# Design Notebook: A 92-Residue Minibinder Against Ap4A Hydrolase

## The starting design

The target is diadenosine tetraphosphate (Ap4A) hydrolase from Hyphomicrobiales, an enzyme that splits the dinucleotide Ap4A; the sequence used may be one domain of it. The binder is a minibinder of 92 residues.

Target sequence: MSDFVLDTRLEADTFPLCELELCTVRLAKDANYPWLIMIPKVAGIAELIDLCGQDQHRLTDEIARISTALQSVTQCDKLNVAALGNMVRQLHIHVIARYETDAAWPGPIWGVNPAADYETDKADELIEKIKNALG

Starting design: MEKYDVYLYFKVKDKKEAFDVNYHAWKYLFHEKKLKGIDYMLDLGKDKNGNQYMDLFFAGVTKKNTKYFKEFMEMMKEELKDGEAKIEIEKR

Backbone model:
């Protein structure tokens, strides 16, 4: 197996946020939702079953960390965490802050609205707040 | 082949217990039973009374594999002494 390489579609559709021990963490380019994507830095991984048990444990710990930080920054009404492998095969975990007022409530965000661009500096502001919450 | 959607509903003490339950679900279903081709979603929030809940959703489960979710829920009922655990299985 070669070194880990981030999928080009995931890279193109996200801003970088931070690096954890297992995952690289990114912010999705859709201002409708505070939406993080976590990608385990392991080559050749498409599904959760492909991770060894130790890395599955690490992933759940990192999901908890990211979820807690996102909730603290956004004060969201609900969190969604999802692993959906239909279009992009590289394993990635969505962590999404939801509000009762958001565009998709009460349903999932997929296919509800076209992505909204972040205004200048707004993505960076959100990223910095989340990084500060992670410590 | 017929596919099912599985919904696991938990009321738990706090976020830590929710994530512990989630870890056990991944360990049993994905690591030990090696289930494949399943989309996964977790909803985490508080109900109107302030009680912490976590819902797990699994899409694309084969009929054969639904039994492992039932087995998992029996294990969790034993571990969640003050919590609640409920399962629903829907044919797609």
């Amino acid at each position: 197996m070669s070194d880990f390489v981030l999928d080009t579609r995931l890279e193109a559709d996200t801003f970088p946020l931070c690096e954890l021990e297992l995952c690289t963490v990114r912010l999705a380019k859709d201002a409708n939702y505070p939406w993080l994507i976590m990608i385990p830095k392991v080559a050749g991984i498409a599904e959760l079953i492909d991770l060894c048990g130790q890395d599955q444990h690490r992933l759940t710990d990192e999901i908890a960390r990211i979820s807690t930080a996102l909730q603290s920054v956004t004060q969201c009404d609900k969190l969604n965490v999802a692993a959906l492998g239909n279009m992009v095969r590289q394993l990635h975990i969505h962590v999404i802050a939801r509000y009762e007022t958001d565009a998709a409530w009460p349903g999932p965000i997929w296919g509800v609205n076209p992505a909204a661009d972040y205004e200048t500096d707004k993505a960076d502001e959100l990223i910095e707040k989340i990084k500060n919450a992670l410590g | 082949m017929e596919k099912y959607d599985v919904y696991l509903y938990f009321k738990v003490k706090d976020k830590k217990e929710a994530f512990d339950v989630n870890y056990h679900a991944w360990k049993y279903l994905f690591h030990e039973k090696k289930l494949k081709g399943i989309d996964y979603m977790l909803d985490l929030g508080k109900d109107k009374n302030g009680n912490q809940y976590m819902d797990l959703f699994f899409a694309g489960v084969t009929k054969k594999n639904t039994k492992y979710f039932k087995e998992f829920m029996e294990m969790m009922k034993e571990e969640l002494k003050d919590g609640e655990a409920k399962i629903e299985i829907e044919k797609r």

Binding effects were judged in silico, by how a model rated each computed interface. The structures were computed too; nothing was measured, and whether any of these designs binds is unknown.

The starting design met the target with its first helix, the loop after it and its second strand. On the helix, F19 packed on A64 and S67, Y23 on H57 and T60, W26 on L48, L59, T60 and I63, F30 on L48, and H31 on G53. All of these target residues lie in helices. In the loop, K34 and K36 packed on I49, and the backbone of G37 hydrogen-bonded to E47.

The binder's second strand ran alongside a target strand. Y40, L42 and L44 formed backbone hydrogen bonds with A83, V81 and L79, and their side chains packed there as well, with Y40 also reaching A82. M41 packed on A82. D39 packed on L84 and its side chain hydrogen-bonded to the backbone of G85. D43 formed a salt bridge with K78 and a hydrogen bond to N80.

## Y40W

This design changed one residue in the middle of strand 2, tyrosine to tryptophan. Computed binding went up, and Y40W became part of the incumbent.

Y40 had packed on A82 and A83. W40 kept both contacts and the backbone pairing with A83, and added packing on V81. A likely reason is size: the larger aromatic side chain can cover more of this patch of small, nonpolar target residues.

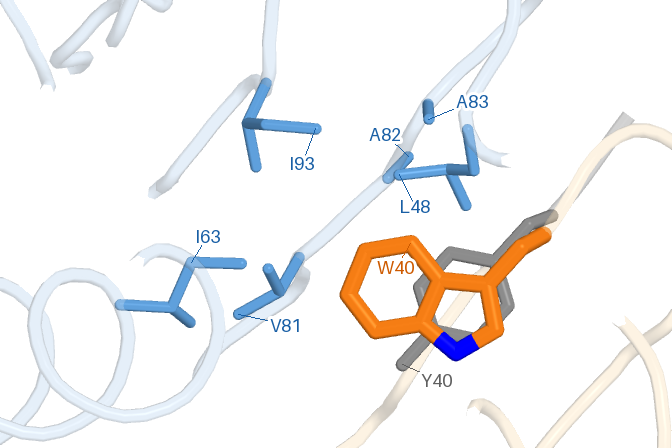
Close-up of Y40W, with the old side chain in gray, the new one in orange and target residues L48, I63, V81, A82, A83 and I93 in blue. The close-ups each come from a single predicted structure, whose polar contacts are dashed; the discussion ignores those that don't recur across predictions.

## H31R

Here the histidine near the end of helix 1 became arginine. The design was expected to be a far weaker binder than the incumbent, so H31 stayed.

The listed contact did not change: H31 packed on G53, and so did R31. The contacts therefore do not explain the size of the drop. Arginine's greater length and its positive charge may suit this spot poorly, but that is only an inference.

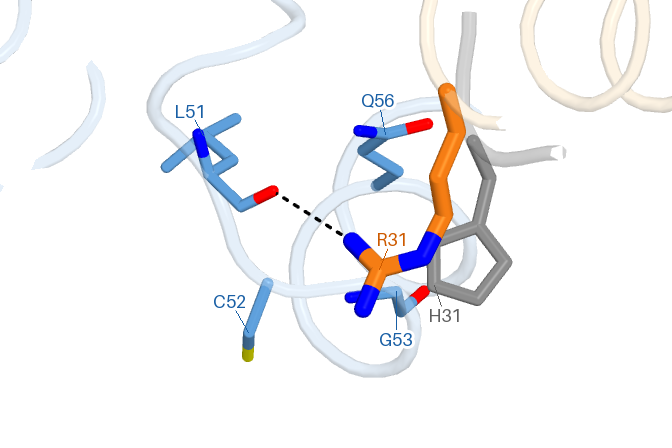
Close-up of H31R, with target residues L51, C52, G53 and Q56.

## W26F

This substitution exchanged one aromatic residue for a smaller one, midway along helix 1. Predicted affinity fell sharply, and the incumbent kept W26.

W26 had packed on four target residues: L48, L59, T60 and I63. F26 held on to L48 alone. The smaller ring probably could not fill the same space in this version of the binder.

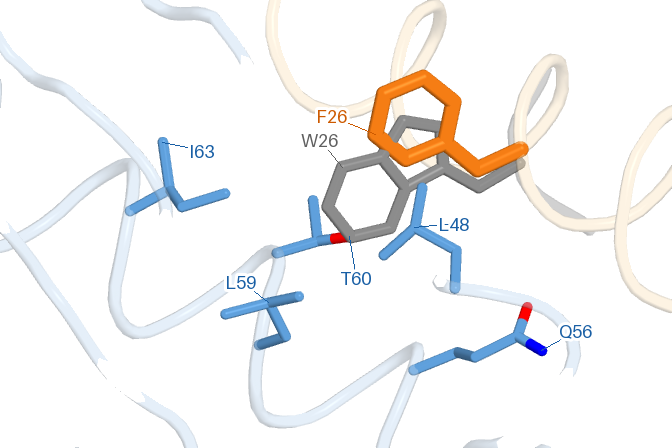
Close-up of W26F, with target residues L48, Q56, L59, T60 and I63.

## L35V, D39T, L44V, G45N

Four substitutions came together, one in the loop (L35V) and three along strand 2. The design underperformed the incumbent in silico by a wide margin and was dropped.

T39 still packed on L84 but lost the side-chain hydrogen bond to the backbone of G85. V44 kept its backbone pairing with L79 but no longer packed on that residue. N45 packed on K78, where G45 had only grazed D77, and position 35 made the same slight contact with I49 as before. The lost hydrogen bond and the lost packing may both have contributed, but the design cannot separate them.

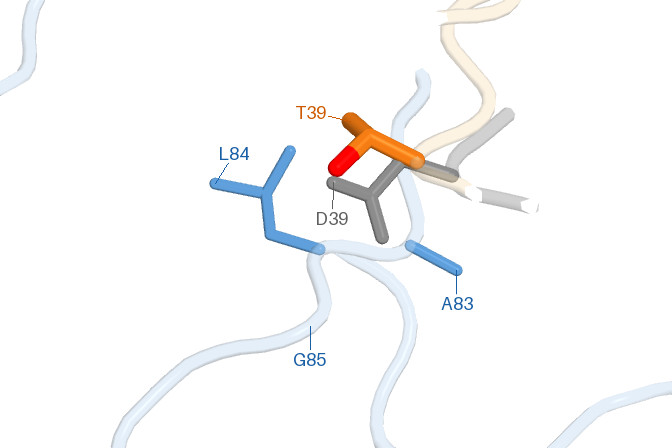
Close-up of D39T, with target residues A83, L84 and G85.

## K34G

This design replaced a loop lysine with glycine just after helix 1. The substitution was expected to reduce affinity, and K34 was retained.

In the incumbent K34 only brushed I49, and G34 did the same, so the contacts offer no clear cause. Glycine removes a long, charged side chain and tends to make a loop more flexible; either could matter.

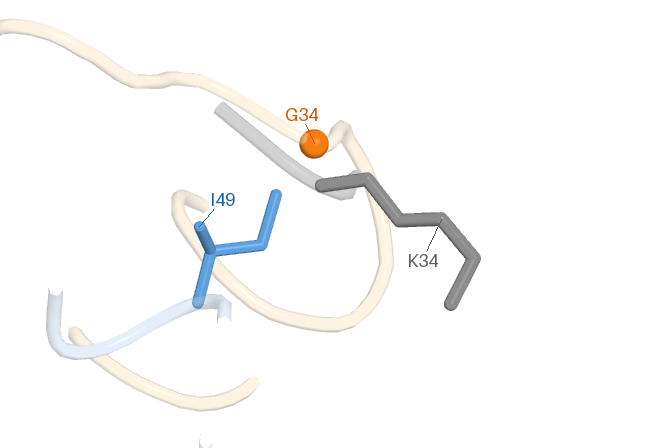
Close-up of K34G, with target residue I49.

## F30Y, K34T, D43S, L44V

This set touched helix 1 (F30Y), the loop (K34T) and strand 2 (D43S and L44V). Computed binding went down, and none of the four was carried forward.

Y30 still packed on L48, and T34 packed on I49 more firmly than K34 had. S43 kept its packing on K78 and its hydrogen bond to N80 but lost the salt bridge, as expected when an acid becomes a neutral residue. D55, elsewhere in the binder, picked up a salt bridge with K78, and M41 gained packing on N80. V44 again kept the backbone pairing with L79 without the side-chain packing. The gains did not offset the losses in the prediction, though no single change can be blamed.

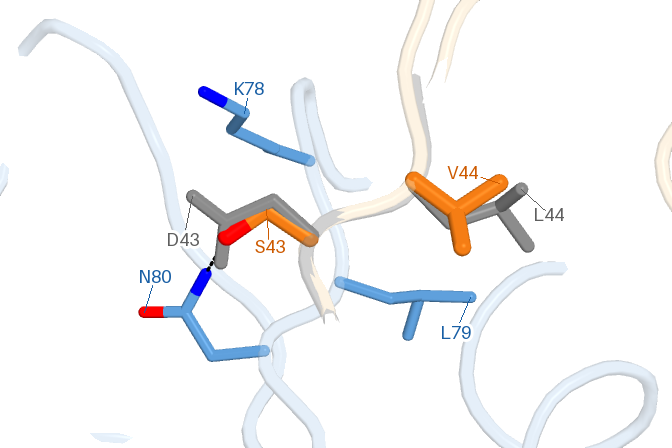
Close-up of D43S and L44V, with target residues K78, L79 and N80.

## H24L

The histidine at position 24 sits on helix 1, next to Y23, and had no steady contact with the target. This design made it leucine. Predicted affinity fell by a large amount, and H24 stayed.

L24 had no steady target contact either. The changes appeared at its neighbors: W26 lost its packing on T60, while M41 gained packing on N80. The effect may therefore be indirect, through the way helix 1 sits.

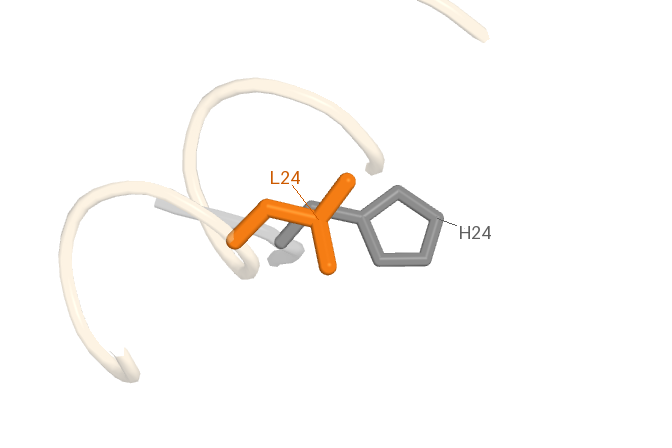
Close-up of H24L; no target residue is close enough to be drawn.

## Y23Q

This substitution put glutamine in place of a tyrosine on the target-facing side of helix 1. The design was expected to be a much weaker binder, and it was set aside.

Y23 had packed on H57 and T60. With Q23 the model could not settle on a trustworthy placement, so no new contacts can be read. Loss of the aromatic ring is the plainest explanation, since glutamine is polar and offers no comparable surface.

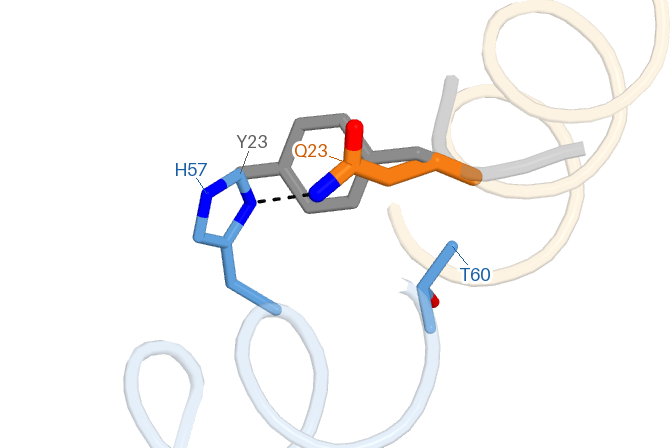
Close-up of Y23Q, with target residues H57 and T60.

## K34W, L42W, D43S, Y53L

This design combined a loop change (K34W), two neighboring changes in strand 2 (L42W and D43S) and one in strand 3 (Y53L). It fell far short of the incumbent in silico and was not kept.

The incumbent had L42 paired with and packed on V81, D43 bonded to K78 and N80, and slight touches from K34 on I49 and Y53 on K78. The computed complex was too uncertain to show what replaced them. Tryptophan is much bulkier than leucine and may have crowded the strand, but four changes at once leave the cause open.

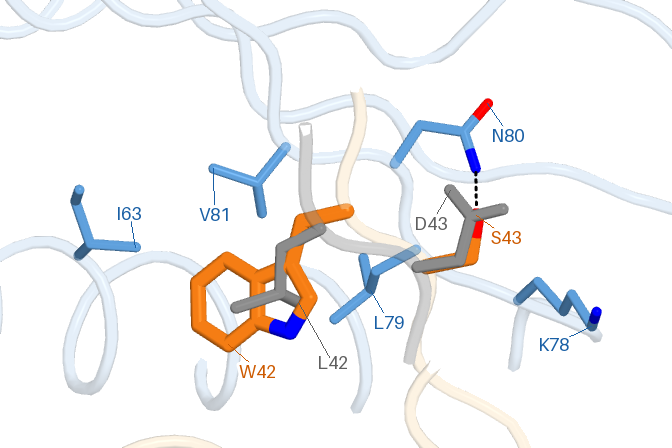
Close-up of L42W and D43S, with target residues I63, K78, L79, N80 and V81.

## K15M, K16E, W26F, R92S

Three of these substitutions fell on helix 1 (K15M, K16E and W26F), and the fourth, R92S, on the last residue of the chain. The design outperformed the incumbent in silico, and all four changes were carried forward.

K15 had lightly touched T68 and Q71; M15 lightly touched S67, T68, Q71 and L79. Positions 16 and 92 had no steady target contact before or after. F26 packed on L48 and T60, giving up the L59 and I63 contacts of W26.

W26F alone had been predicted to be much worse, so its effect appears to depend on its surroundings. The nonpolar M15 may help, but nothing here isolates it, and the credit belongs to the set.

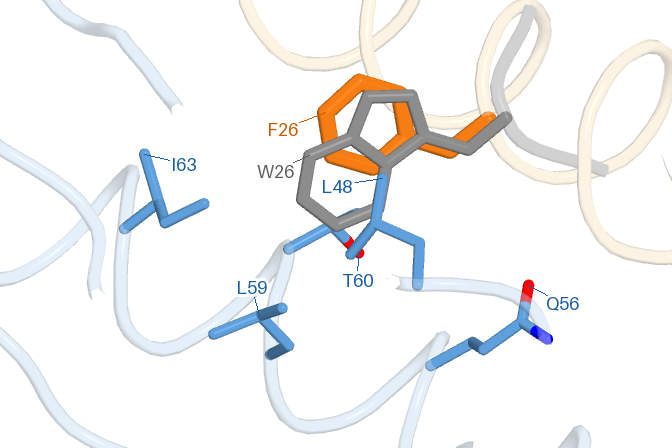
Close-up of W26F, with target residues L48, Q56, L59, T60 and I63.

## Y23P, L35T, W40I, L42I

This design altered helix 1 (Y23P), the loop (L35T) and two strand 2 residues (W40I and L42I). Predicted affinity dropped steeply, and the incumbent stood.

In that incumbent W40 packed on L48, V81, A82, A83 and I93, L42 on V81, and Y23 on H57 and T60. None of these contacts could be followed into the variant, whose pose was unreliable. Proline commonly disrupts helices, so Y23P is a plausible contributor, and W40I also gave up a large aromatic side chain.

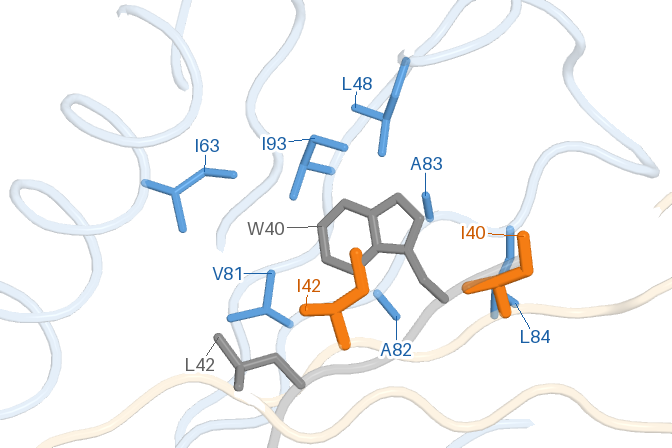
Close-up of W40I and L42I, with target residues L48, I63, V81, A82, A83, L84 and I93.

## Y23L, H31K, L42E, L44Y

Two helix 1 substitutions (Y23L and H31K) were joined by two in strand 2 (L42E and L44Y). The design was expected to bind far more weakly than the incumbent and went no further.

Besides packing on G53, H31 now had a backbone hydrogen bond to Q56. L42 and L44 packed on V81 and L79, each with backbone pairing. The model gave no dependable arrangement for the variant. L42E would set a negative charge against nonpolar V81, a likely mismatch, though its share of the loss is unknown.

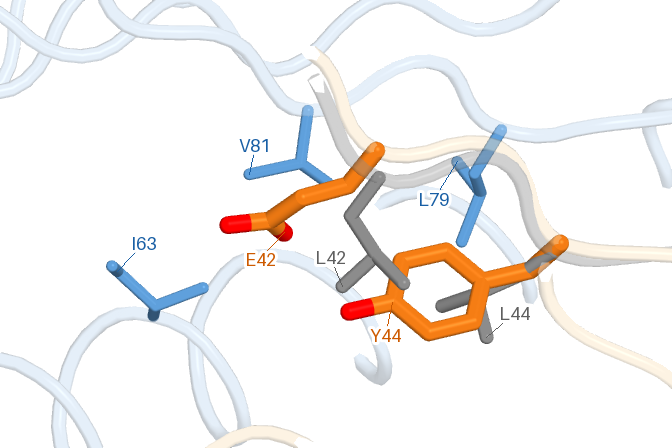
Close-up of L42E and L44Y, laid onto the earlier design's pose, with target residues I63, L79 and V81.

## Y23F, F26K, D39S, Y53Q

This set covered two helix 1 positions (Y23F and F26K), one in strand 2 (D39S) and one in strand 3 (Y53Q). Computed binding went down by a large margin, and the incumbent was unchanged.

F23 kept the packing on H57 and T60. S39 kept both the packing on L84 and the side-chain hydrogen bond to the backbone of G85. Y53 lost only a faint touch on K78, and M41 gained packing on N80. The clearest loss was at position 26, where F26 had packed on L48 and T60 but K26 only skimmed L48 and Q56. A charged lysine is a poor match for nonpolar L48, which makes F26K the leading suspect, not a proven cause.

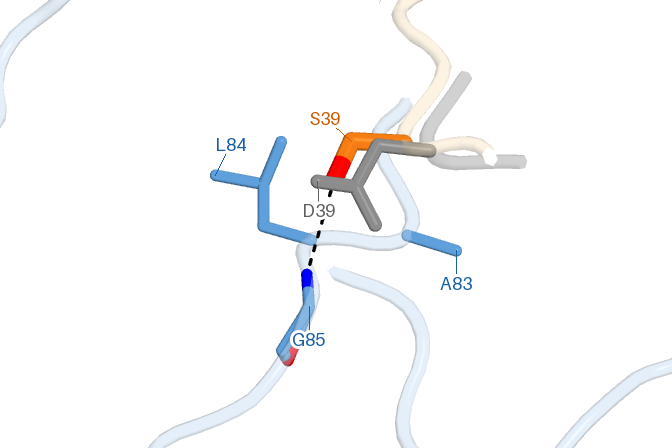
Close-up of D39S, with target residues A83, L84 and G85.

## K34G on the later incumbent

The loop substitution K34G was made again, now on the background with M15, E16, F26 and S92. The design underperformed in silico, and K34 remained.

As before, both residues made only slight contact with I49. The contacts still do not account for the loss, but the preference for lysine over glycine held in both backgrounds.

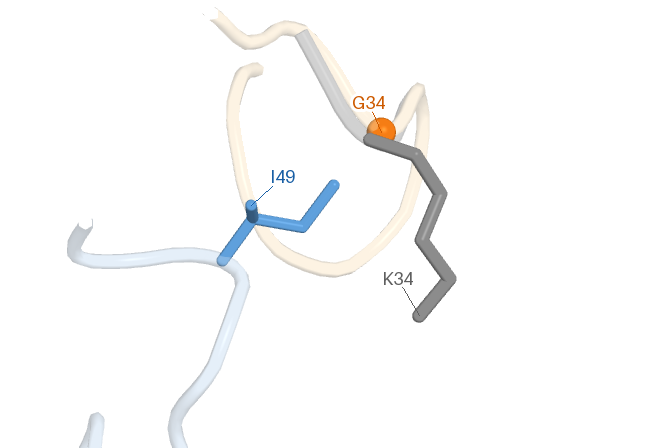
Close-up of K34G on the later incumbent, with target residue I49.

## H24L on the later incumbent

H24L was also repeated on this background. Predicted affinity was essentially unchanged, and H24 was kept.

Neither residue had a steady target contact. The earlier large penalty had come with W26 losing a contact, and position 26 was now phenylalanine. That may be why the helix tolerated leucine here, although the other background changes could also matter.

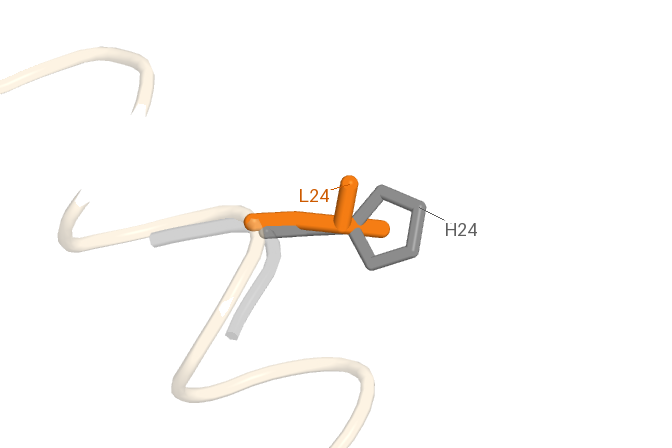
Close-up of H24L on the later incumbent; no target residue is close enough to be drawn.

## L42A

This single substitution trimmed a strand 2 leucine to alanine. It was expected to reduce affinity, and L42 stayed.

A42 kept the backbone hydrogen bonds with V81 but lost the side-chain packing on it. M15 gained packing on S67, which did not make up the difference. Alanine is probably too small to cover V81.

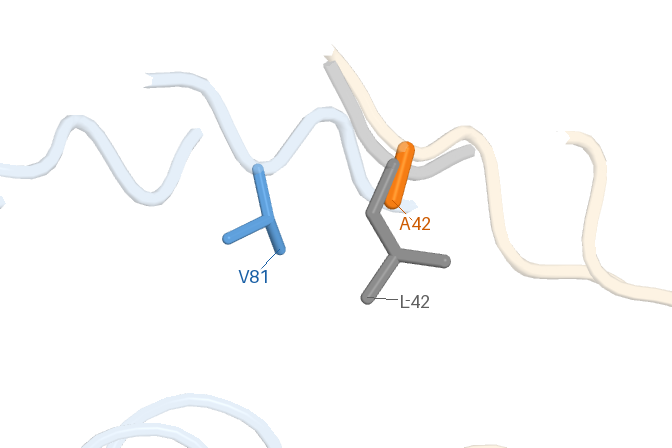
Close-up of L42A, with target residue V81.

## H31K, K36H, D39E, W40M

The substitutions here ran from the end of helix 1 (H31K) through the loop (K36H) into strand 2 (D39E and W40M). The design was predicted to be a far weaker binder, and the incumbent held.

The incumbent's contacts at these positions were G53 and Q56 for H31, I49 for K36, L84 and G85 for D39, and the broad nonpolar patch for W40. The variant had no pose firm enough to compare. Replacing W40 with a non-aromatic side chain may have hurt, but the four effects cannot be separated.

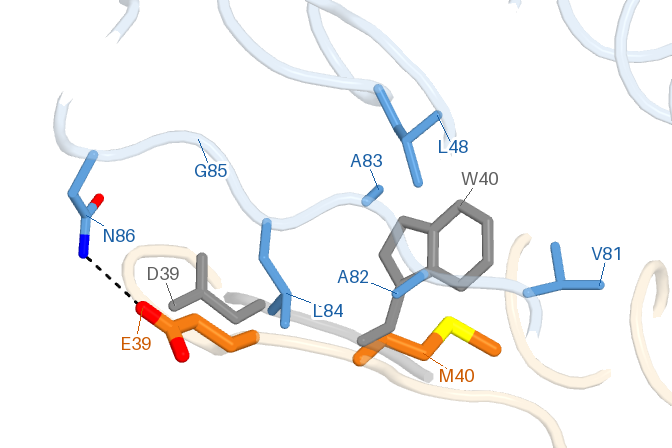
Close-up of W40M and D39E, with target residues L48, V81, A82, A83, L84, G85 and N86.

## The best design

The best design was the incumbent that combined Y40W with K15M, K16E, W26F and R92S. Its computed binding was far better than that of the starting design, and its predicted interface was confident.

Final design: MEKYDVYLYFKVKDMEEAFDVNYHAFKYLFHEKKLKGIDWMLDLGKDKNGNQYMDLFFAGVTKKNTKYFKEFMEMMKEELKDGEAKIEIEKS

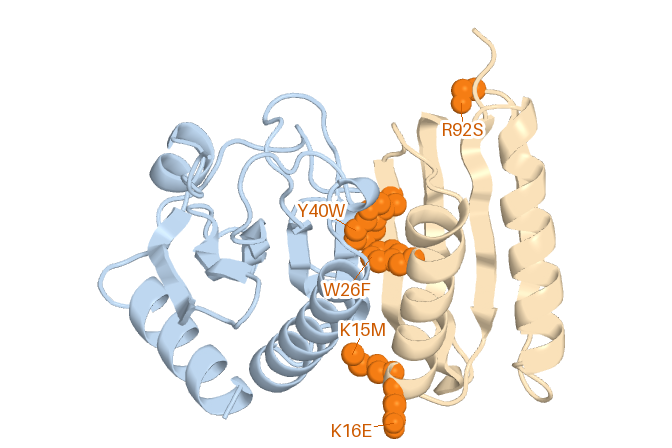
The whole final complex, with the target in pale blue, the binder in pale orange and the side chains that differ from the start as orange spheres.

## What this target wants from a binder

The predictions favor a binder that lays a nonpolar, largely aromatic helix face against the target's helices and pairs a strand with the target's 79–83 strand.

On the helix, position 23 favors an aromatic residue over H57 and T60. Glutamine alone was predicted to be much worse, and leucine and proline appeared only in failing sets. Phenylalanine kept the contacts, but its own effect is untested. Position 26 needs a nonpolar aromatic side chain against L48 and T60, with the choice between tryptophan and phenylalanine depending on the surrounding residues. Lysine there lost the packing. F19 and F30 supply further aromatic contacts in the final design. Position 31 favors histidine: arginine alone was strongly disfavored, and lysine appeared only in poor combinations.

On the strand, tryptophan at 40 is favored over the small nonpolar patch around V81, A82 and A83. Leucine at 42 is favored for covering V81, since backbone pairing alone did not preserve the predicted affinity of L42A. Leucine at 44 packs on L79, a contact valine lost, though only in mixed sets. An acid at 43 suits K78, and D39 reaches G85; both are reasonable to keep, but neither was tested alone.

In the loop, K34 is favored over glycine for reasons the contacts do not show. The main things to avoid are polar or charged residues where the helix and strand meet nonpolar target surface, proline within the helix, and the assumption that a substitution will behave the same way in every background.